The target was a LacI family DNA-binding transcriptional regulator from Blautia.

Target sequence: MKITIKDIAKETGLSTATVSKYLNNIKIQENNRKLIEDAIQRLGYHPNRSAQMLRSKKTRTIGVLISDLGNYFWGPVIGTVSHYFTSRQYTVITCSYNFDKEREKAVIQDIISQNFEGLVMLPFDNQDYYYHLLQEAGIPVVVLDQLPVMRQKYPVDCVLSDNHGGSALLAEHLFQNGHRNIYILNHSKYSYTIETRVQTVLDIYRQHGIKLSQSPSDDAPIIFSETQSVIFQNKQRLQKILESDSPPTAIFFTNYLAAMGGLSAINSVSLNVPDDISLVCFDYDPLFRAMHTSMTCVAQDLTSIGNTACEILLRRICGDYSNFPCTEFVNVQFHSGKSVRNLYAGQKTLHHKTSKPVSTP

Starting binder sequence: SEKKEEYEAVLERVGAKLQFVPDRWKRRGLAQQEEYIKLGDDLLDRYEEFYDSDDYSQENIDKLKELEDELDELKNQ

Predicted starting complex, target first:
Amino acid sequence: MKITIKDIAKETGLSTATVSKYLNNIKIQENNRKLIEDAIQRLGYHPNRSAQMLRSKKTRTIGVLISDLGNYFWGPVIGTVSHYFTSRQYTVITCSYNFDKEREKAVIQDIISQNFEGLVMLPFDNQDYYYHLLQEAGIPVVVLDQLPVMRQKYPVDCVLSDNHGGSALLAEHLFQNGHRNIYILNHSKYSYTIETRVQTVLDIYRQHGIKLSQSPSDDAPIIFSETQSVIFQNKQRLQKILESDSPPTAIFFTNYLAAMGGLSAINSVSLNVPDDISLVCFDYDPLFRAMHTSMTCVAQDLTSIGNTACEILLRRICGDYSNFPCTEFVNVQFHSGKSVRNLYAGQKTLHHKTSKPVSTP
Amino acid sequence: SEKKEEYEAVLERVGAKLQFVPDRWKRRGLAQQEEYIKLGDDLLDRYEEFYDSDDYSQENIDKLKELEDELDELKNQ
């Protein structure tokens, strides 16, 4: 049987108001305090979680804020954060802004008003400096997968993958397999992470004496959708790319969403991978291993990203700001698949020119 | 509108590059030099005017693209 404030009041002969004052550390008569303390001991009264939070002024609540709940890619981070903090007697609440900037602002205001003890978040865009408001309210925040544009004015902890190292591995793999003209495809959201992946590919090719003609940041995105008009637009874009005067031999997808849109387009035109076009992706999806031609890619370590974010957040919750702000880059894993054709296979010996000018307009 | 969509797309690219360029300076040991601190502050101040603006005119789109070109030069140095 659960013991309530009413049971204490009945046992002591005191009002529920007097018992409530005691439980909230409001001064009461000494005789009444002793009666209540004795009744609590005899009855085995255990305050509920809500009353415990009122007395401690700590909510014991951690937020995880993401773009939407249907975004399966970030699911392992949610699971990792939930496991880490619930094992430490926190409640973890997952919030979403459903790709709506005004909703993100509203959720952040709610987090502040409810006095959450910490937040792990994937920001809507690269300009989101509202996280300094969280910190001014005493709510530490760790940002995932982004470096906020205002970080020089409003420092914040960040956890990202090794975007440079992962993109270099993929670009080098394409180059070593003979791919000299490649095309980079982005999804609709352009970020510091995507810029780093794009620029790394361009830099690796430049280091090998090749200036790629594409300006990937200016290109229209590739969109994954079941909407027929979008499928048709993706198909037309792919055909235009392949019909150019110097068509690429490989496509670099900057994230899993770009790969999903690109694969849908490739299937719609019945191209064979890797024979007709080679593919690589920054990101891993288990379905890449289930495909007839497995994708060469790099995998983000989402469990390590989640654990690193939690470790940083817990330090801030505990008042340890000795290394603030920190930016952590988590290693990625290269996955060799069958999606990249070796263009040297079956070639006769050729006079290979390695000194092609890359600095000439 | 079509102008608003173009404005927002350019603004996102500029913001991404504003995050990337200081990171490249840090990797090259330049981020603490007064010249780069002042340049970073100036670039950020200019960006904030566009971030807070509701003026999606072609004139402002062109100014954002000029800022993008400046960032593209800096990241290649």
């Amino acid at each position: 049987m659960k013991i309530t404030i009413k049971d204490i009041a009945k046992e002591t002969g005191l009002s529920t108001a007097t018992v409530s004052k005691y439980l909230n550390n409001i001064k009461i008569q000494e005789n009444n305090r002793k009666l209540i303390e004795d009744a609590i001991q005899r009855l085995g009264y255990h305050p509920n979680r809500s009353a415990q939070m009122l007395r401690s002024k700590k909510t014991r609540t951690i937020g995880v804020l993401i773009s939407d709940l249907g975004n399966y890619f970030w699911g392992p981070v949610i699971g990792t954060v939930s496991h880490y903090f619930t094992s430490r007697q926190y409640t973890v609440i997952t919030c979403s802004y459903n790709f709506d900037k005004e909703r993100e602002k509203a959720v952040i205001q709610d987090i502040i008003s409810q006095n959450f003890e910490g937040l792990v978040m994937l920001p809507f865009d690269n300009q989101d400096y509202y996280y300094h408001l969280l910190q001014e309210a005493g709510i530490p925040v760790v940002v995932l997968d982004q470096l906020p544009v205002m970080r020089q004015k409003y420092p914040v902890d960040c956890v990202l993958s090794d975007n440079h190292g992962g993109s270099a591995l993929l670009a080098e793999h394409l180059f070593q397999n003979g791919h000299r003209n490649i095309y980079i495809l982005n999804h609709s959201k352009y970020s510091y992470t995507i810029e780093t992946r794009v620029q790394t590919v361009l830099d690796i090719y430049r280091q090998h004496g090749i200036k790629l003609s594409q300006s990937p940041s200016d290109d229209a995105p590739i969109i994954f959708s079941e909407t027929q008009s979008v499928i048709f637009q993706n198909k037309q874009r792919l055909q235009k790319i392949l019909e150019s005067d110097s068509p690429p031999t490989a496509i670099f997808f900057t994230n899993y969403l770009a790969a999903m849109g690109g694969l849908s387009a490739i299937n719609s035109v019945s191209l064979n991978v890797p024979d007709d076009i080679s593919l690589v992706c920054f990101d891993y999806d288990p379905l890449f291993r289930a495909m007839h031609t497995s994708m060469t890619c790099v995998a983000q370590d989402l469990t390590s990203i989640g654990n690193t974010a939690c470790e940083i957040l817990l330090r801030r919750i505990c008042g340890d700001y000795s290394n603030f702000p920190c930016t952590e880059f988590v290693n990625v894993q290269f996955h060799s698949g069958k999606s990249v054709r070796n263009l040297y296979a079956g070639q006769k010996t050729l006079h290979h020119k390695t000194s092609k000018p890359v600095s000439t307009p | 509108s079509e102008k608003k969509e173009e404005y927002e797309a350019v603004l996102e690219r500029v913001g991404a590059k504003l995050q990337f360029v200081p990171d490249r300076w840090k990797r090259r040991g330049l981020a603490q030099q007064e010249e780069y601190i002042k340049l970073g502050d100036d670039l950020l101040d200019r960006y904030e005017e566009f971030y807070d603006s509701d003026d999606y005119s072609q004139e402002n789109i062109d100014k954002l693209k000029e800022l993008e070109d400046e960032l593209d030069e800096l990241k290649n140095q």

All structures and binding effects described here were computed, and would need experiments to confirm them.

## Trial 1: Arg13 and Gly15

Changing the binder's arginine 13 and glycine 15 to asparagine made predicted binding far weaker. In the first helix, Arg13 had rested against target Tyr190, while Gly15 had grazed target Asn126 and Val149. The variant could not be placed reliably, so lost packing and crowding were only possible explanations. The starting sequence remained the working design.

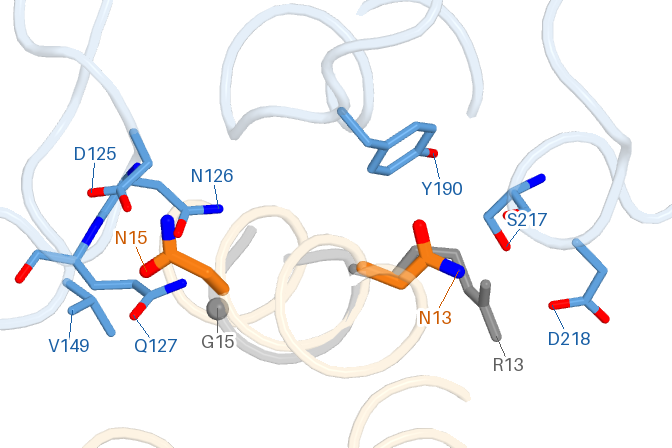
Asn13 and Asn15 overlaid on the earlier pose near target Asn126, Val149 and Tyr190, with old side chains gray, new ones orange and target residues blue. Throughout, dashed lines are the polar contacts of just the one model drawn; the text goes by what most predictions agree on, which may be fewer bonds.

## Trial 2: Leu11 and Lys17

The substitutions leucine 11 to phenylalanine and lysine 17 to arginine were strongly disfavored by the calculation and were dropped. Leu11 had brushed target Gln127, and Lys17 had lain against target Glu195 and hydrogen-bonded to Ser217. Either larger side chain might have fitted poorly, but no dependable structure emerged to show this.

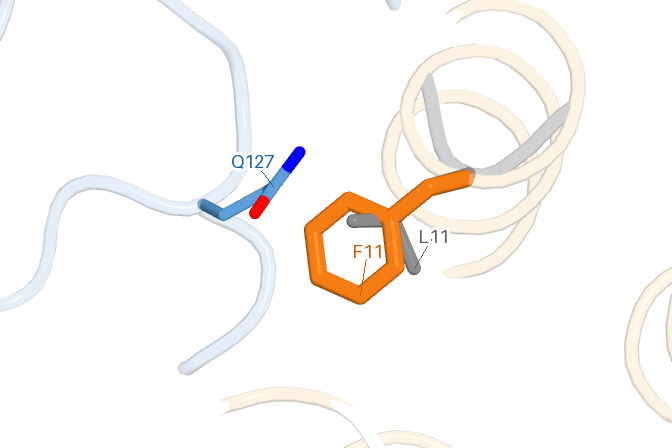
Leucine 11 to phenylalanine, overlaid on the earlier pose beside target Gln127.

## Trial 3: Tyr51

With tyrosine 51 changed to lysine, the binder was predicted to bind far worse. The ring, on the second helix, had packed against target Gln127 and Tyr129. Losing it may have removed support this design needed, although the variant's placement was uncertain. Tyr51 stayed.

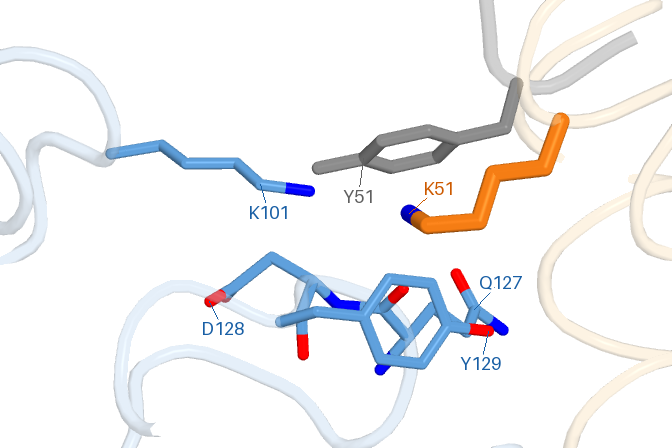
Tyrosine 51 to lysine, near target Gln127, Asp128 and Tyr129.

## Trial 4: Asp23

Converting aspartate 23 to asparagine was expected to reduce affinity sharply, and was rejected. Asp23 had hydrogen-bonded to target Tyr192. Asparagine has a similar shape but no charge and is a weaker acceptor, which suggested that the carboxylate mattered. No reliable complex was obtained to check this.

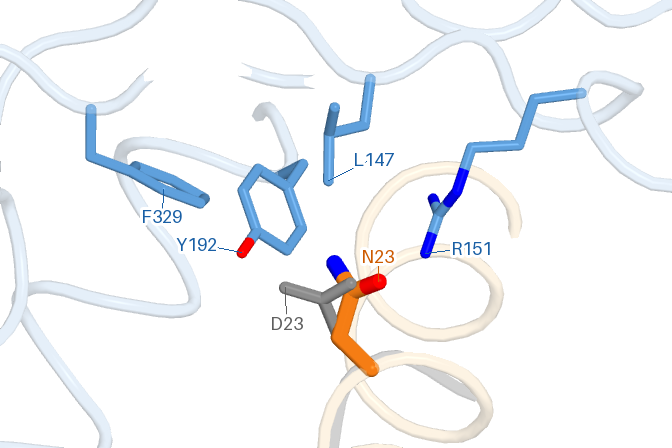
Aspartate 23 to asparagine, overlaid on the earlier pose near target Leu147, Arg151 and Tyr192.

## Trial 5: Glu48

Shortening glutamate 48 to aspartate was predicted to destabilize the complex greatly. Glu48 had packed against target Met150 and formed a salt bridge with Lys153, whereas the variant had no convincing placement. Since the charge was preserved, reach was plausibly the problem. Glutamate was retained.

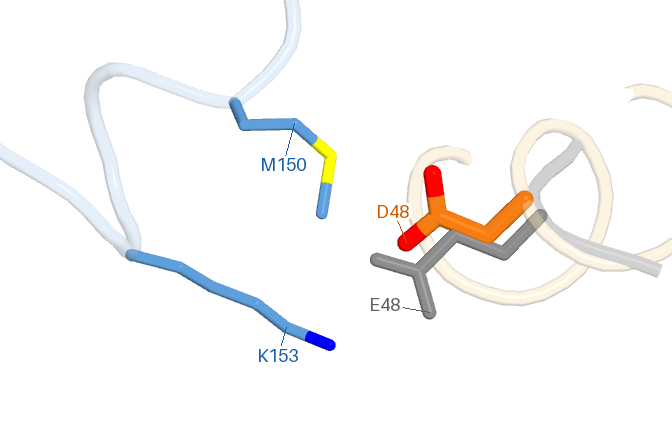
Glutamate 48 to aspartate, overlaid on the earlier pose beside target Met150 and Lys153.

## Trial 6: Lys26 and Tyr47

Together, lysine 26 to glutamate and tyrosine 47 to phenylalanine gave stronger predicted binding, and both entered the working design. Position 26 made no persistent contact before or after, and the ring at 47 met target Val149 with or without its hydroxyl. Elsewhere, binder Gln19 gained a hydrogen bond to target Arg151, and binder Tyr51 reached Val149. These adjustments may have helped, but neither substitution could be credited alone.

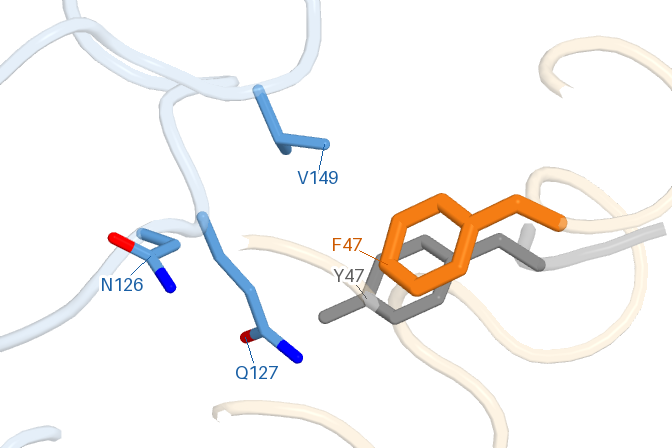
Tyrosine 47 to phenylalanine, near target Asn126, Gln127 and Val149.

## Trial 7: Ala16 and Leu18

A variant combining alanine 16 to lysine with leucine 18 to valine was predicted to bind much worse, and was discarded. Ala16 had sat against target Tyr190 and Ser191, and Leu18 against target Val149. Lysine may have been too large for the first site, or valine too short for the second; there was no trustworthy structure to decide.

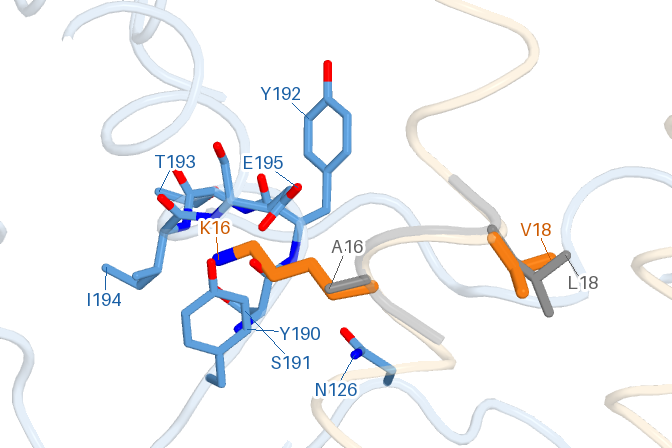
Lys16 and Val18 overlaid on the earlier pose, with target Tyr190, Ser191 and Tyr192.

## Trial 8: Glu35

Changing glutamate 35 to aspartate left predicted binding about the same. Neither residue made lasting contact with the target, which probably explained the tolerance, although binder Tyr51 lost its packing against target Val149. The substitution was not adopted.

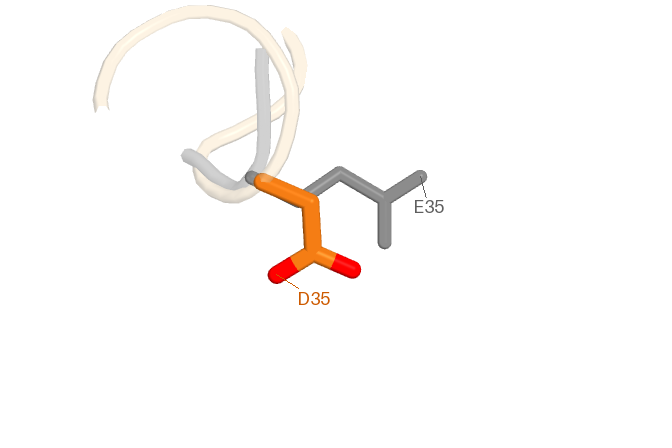
Glutamate 35 to aspartate, with no target residue close enough to draw.

## Trial 9: Phe20 and Asp23

Phenylalanine 20 to asparagine, paired with aspartate 23 to threonine, was heavily disfavored by the calculation. Phe20 had covered target Tyr192, Glu195, Thr196 and Gln199, while Asp23 had both packed against and hydrogen-bonded to Tyr192. The small, neutral replacements probably could not supply these interactions, though their placement was unreliable. Neither was kept.

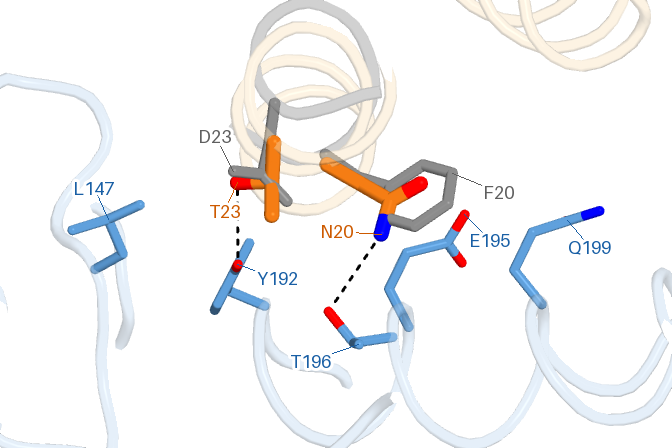
Asn20 and Thr23 in place of Phe20 and Asp23, near target Tyr192, Glu195, Thr196 and Gln199.

## Trial 10: Leu18 and Asn76

Changing leucine 18 to methionine and asparagine 76 to proline was expected to reduce affinity, so the working design stood. Met18 only grazed target Val149, where leucine had packed, and Pro76, in the third helix, lost faint contacts with target Gln199 and Arg206. The binder shifted, gaining interactions with target Asn126, Leu147 and Gln152 but losing the salt bridge from its Glu12 to target Lys189, along with packing against Ser191 and Ser217. The exchange was apparently a poor one.

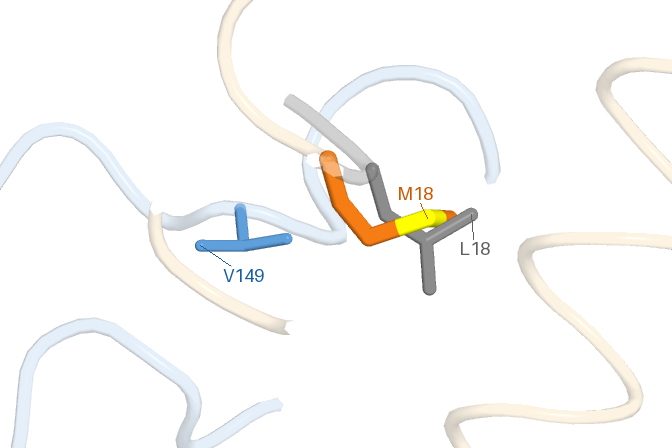
Leucine 18 to methionine beside target Val149, with the old binder overlaid on the new pose.

## Trial 11: Glu12 and Glu48

With glutamate 12 changed to leucine and glutamate 48 to glutamine, predicted binding was weaker. Leu12 removed a like-charge approach to target Asp125 and packed against Asp125 and Gln127, while Gln48 still met target Met150. However, the salt bridges to target Lys189 and Lys153 disappeared, as did some contacts of binder Lys17, Gln19 and Phe20. These losses seemed to outweigh the new packing, and both glutamates stayed.

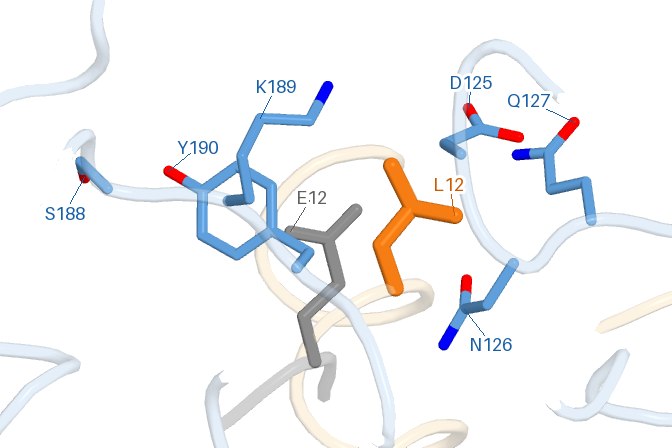
Glutamate 12 to leucine, near target Asp125, Gln127 and Lys189.

## Trial 12: Pro22

The substitution of proline 22 to glutamine was predicted to stabilize the complex and was carried forward. Proline had made no sustained contact, whereas glutamine lightly touched target Val149 and Gln152. Binder Asn76 gained a hydrogen bond to target Gln199, although binder Gln19, Leu44 and Tyr51 lost interactions. These mixed changes did not clearly explain the gain. Proline cannot donate a backbone hydrogen bond, so its removal may have steadied the first helix.

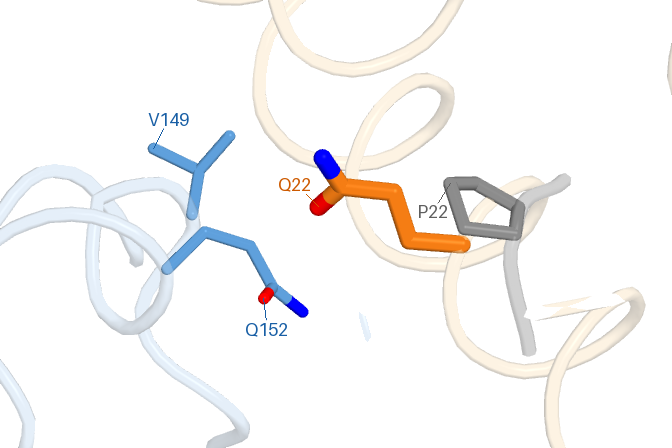
Proline 22 to glutamine, near target Val149 and Gln152.

## Trial 13: Tyr51

Tyrosine 51 to lysine, tried on the current working design, was favored by the calculation and retained. Lys51 preserved the packing against target Gln127 and Tyr129, despite approaching the like charge of target Lys101. New hydrogen bonds joined binder Glu12 to the backbone of target Tyr190 and binder Arg27 to target His164, and binder Phe47 reached target Met150.

The same substitution had been strongly disfavored in trial 3. The binder had since acquired Gln22, Glu26 and Phe47, which may have made it less dependent on the tyrosine ring.

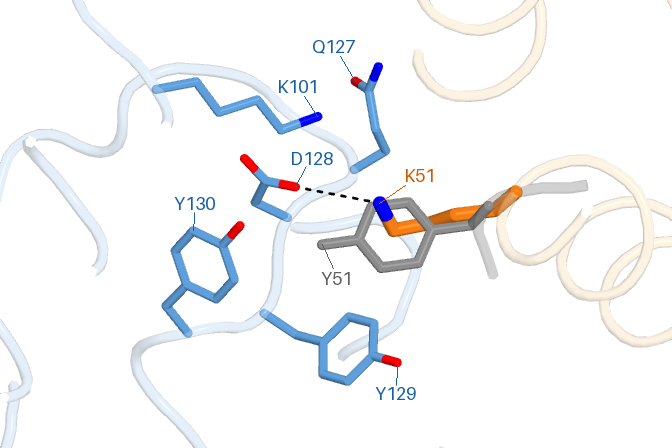
Tyrosine 51 to lysine, among target Lys101, Gln127, Asp128 and Tyr129.

## Trial 14: Glu2 and Gln19

Changing both glutamate 2 and glutamine 19 to alanine was expected to enhance affinity, and the pair joined the working design. Position 2 had no stable contact in either form. Ala19 gave up target Leu147 but still packed against Val149 and Tyr192. Meanwhile, binder Gln22 hydrogen-bonded to the Val149 backbone and packed against target Gln152, and binder Leu11 settled onto target Gln127. A smaller residue at 19 may have let the helix seat better, but its effect was not isolated.

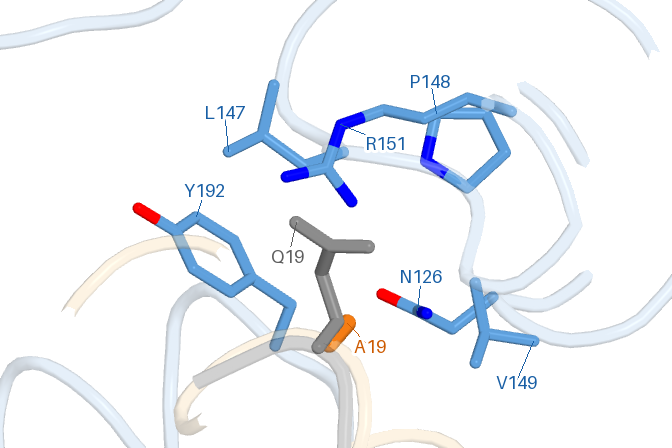
Glutamine 19 to alanine, near target Leu147, Val149 and Tyr192.

## Trial 15: Arg13

Arginine 13 to proline made essentially no difference to predicted binding. Proline kept the contact with target Tyr190, though not with Ser217, suggesting that arginine's charge and length were dispensable here. With nothing gained, Arg13 remained.

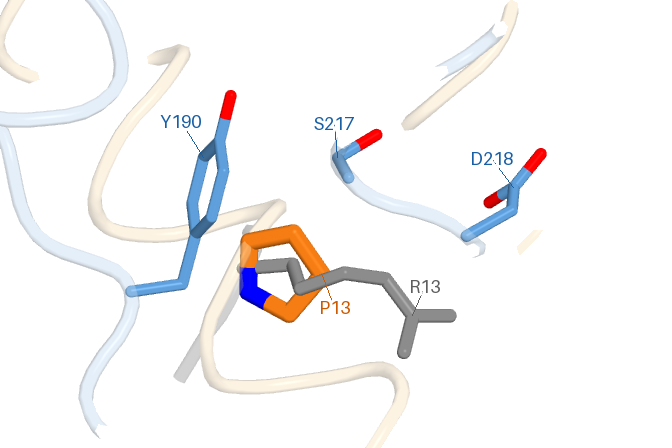
Arginine 13 to proline, near target Tyr190 and Ser217.

## Trial 16: Leu11 and Asp23

After leucine 11 was changed to phenylalanine and aspartate 23 to leucine, the binder was predicted to bind worse. Phe11 kept the contact with target Gln127. Leu23 packed against target Leu147, Tyr192 and, newly, Phe329, but could not make aspartate's hydrogen bond to Tyr192. Binder Phe20 and Glu26 gained contacts, while Arg27 lost target His164 and Phe47 lost target Met150. Extra nonpolar surface apparently did not repay these losses, and neither substitution was kept.

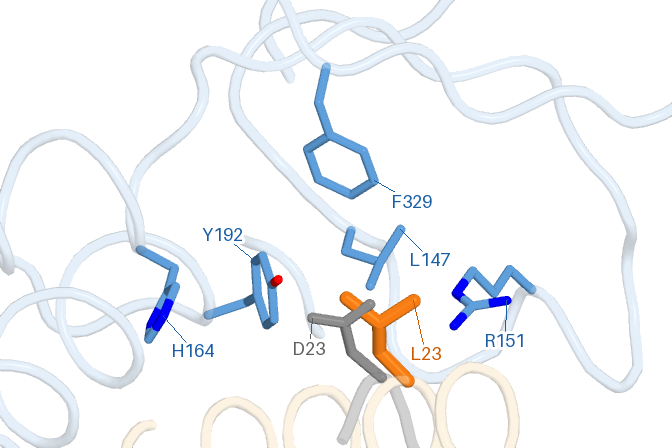
Aspartate 23 to leucine, near target Leu147, His164, Tyr192 and Phe329.

## The resulting design

The best design came from trial 14 and was predicted to bind far better than the start, with a confidently modelled interface. It carried Ala2, Ala19, Gln22, Glu26, Phe47 and Lys51.

Final binder sequence: SAKKEEYEAVLERVGAKLAFVQDRWERRGLAQQEEYIKLGDDLLDRFEEFKDSDDYSQENIDKLKELEDELDELKNQ

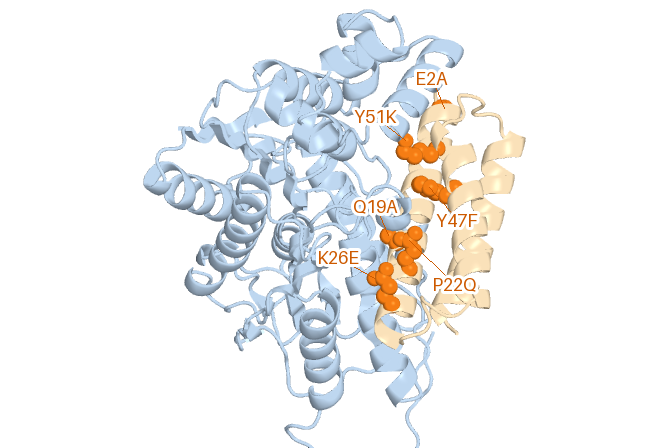
The final complex, with the target pale blue, the binder pale orange and side chains that differ from the start as orange spheres.

The predictions favored a first helix with small residues at 16 and 19 against target residues 190 to 192, leucine at 18 on target Val149, and an aromatic ring at 20 over target Glu195, Thr196 and Gln199. Around this core, they favored carboxylates at 12 and 23, for target Lys189 and Tyr192, and glutamine rather than proline at 22. In the final model, binder Arg24 and Glu26 also paired with target Asp203 and Arg151, respectively.

On the second helix, the favored design placed Phe47 against target Val149 and Met150, and a full-length glutamate at 48 beside target Lys153. Lys51, which ultimately formed a salt bridge with target Asp128, was favored only after other substitutions. The third helix added untested support from Lys75 to target Glu195 and Gln199.

The clearest changes to avoid were neutralizing Asp23 and shortening Glu48, each disfavored on its own. Bulk at 16, phenylalanine at 11, and replacement of Glu12, Leu18 or Phe20 were also disfavored, but only in pairs, so their separate costs remained uncertain.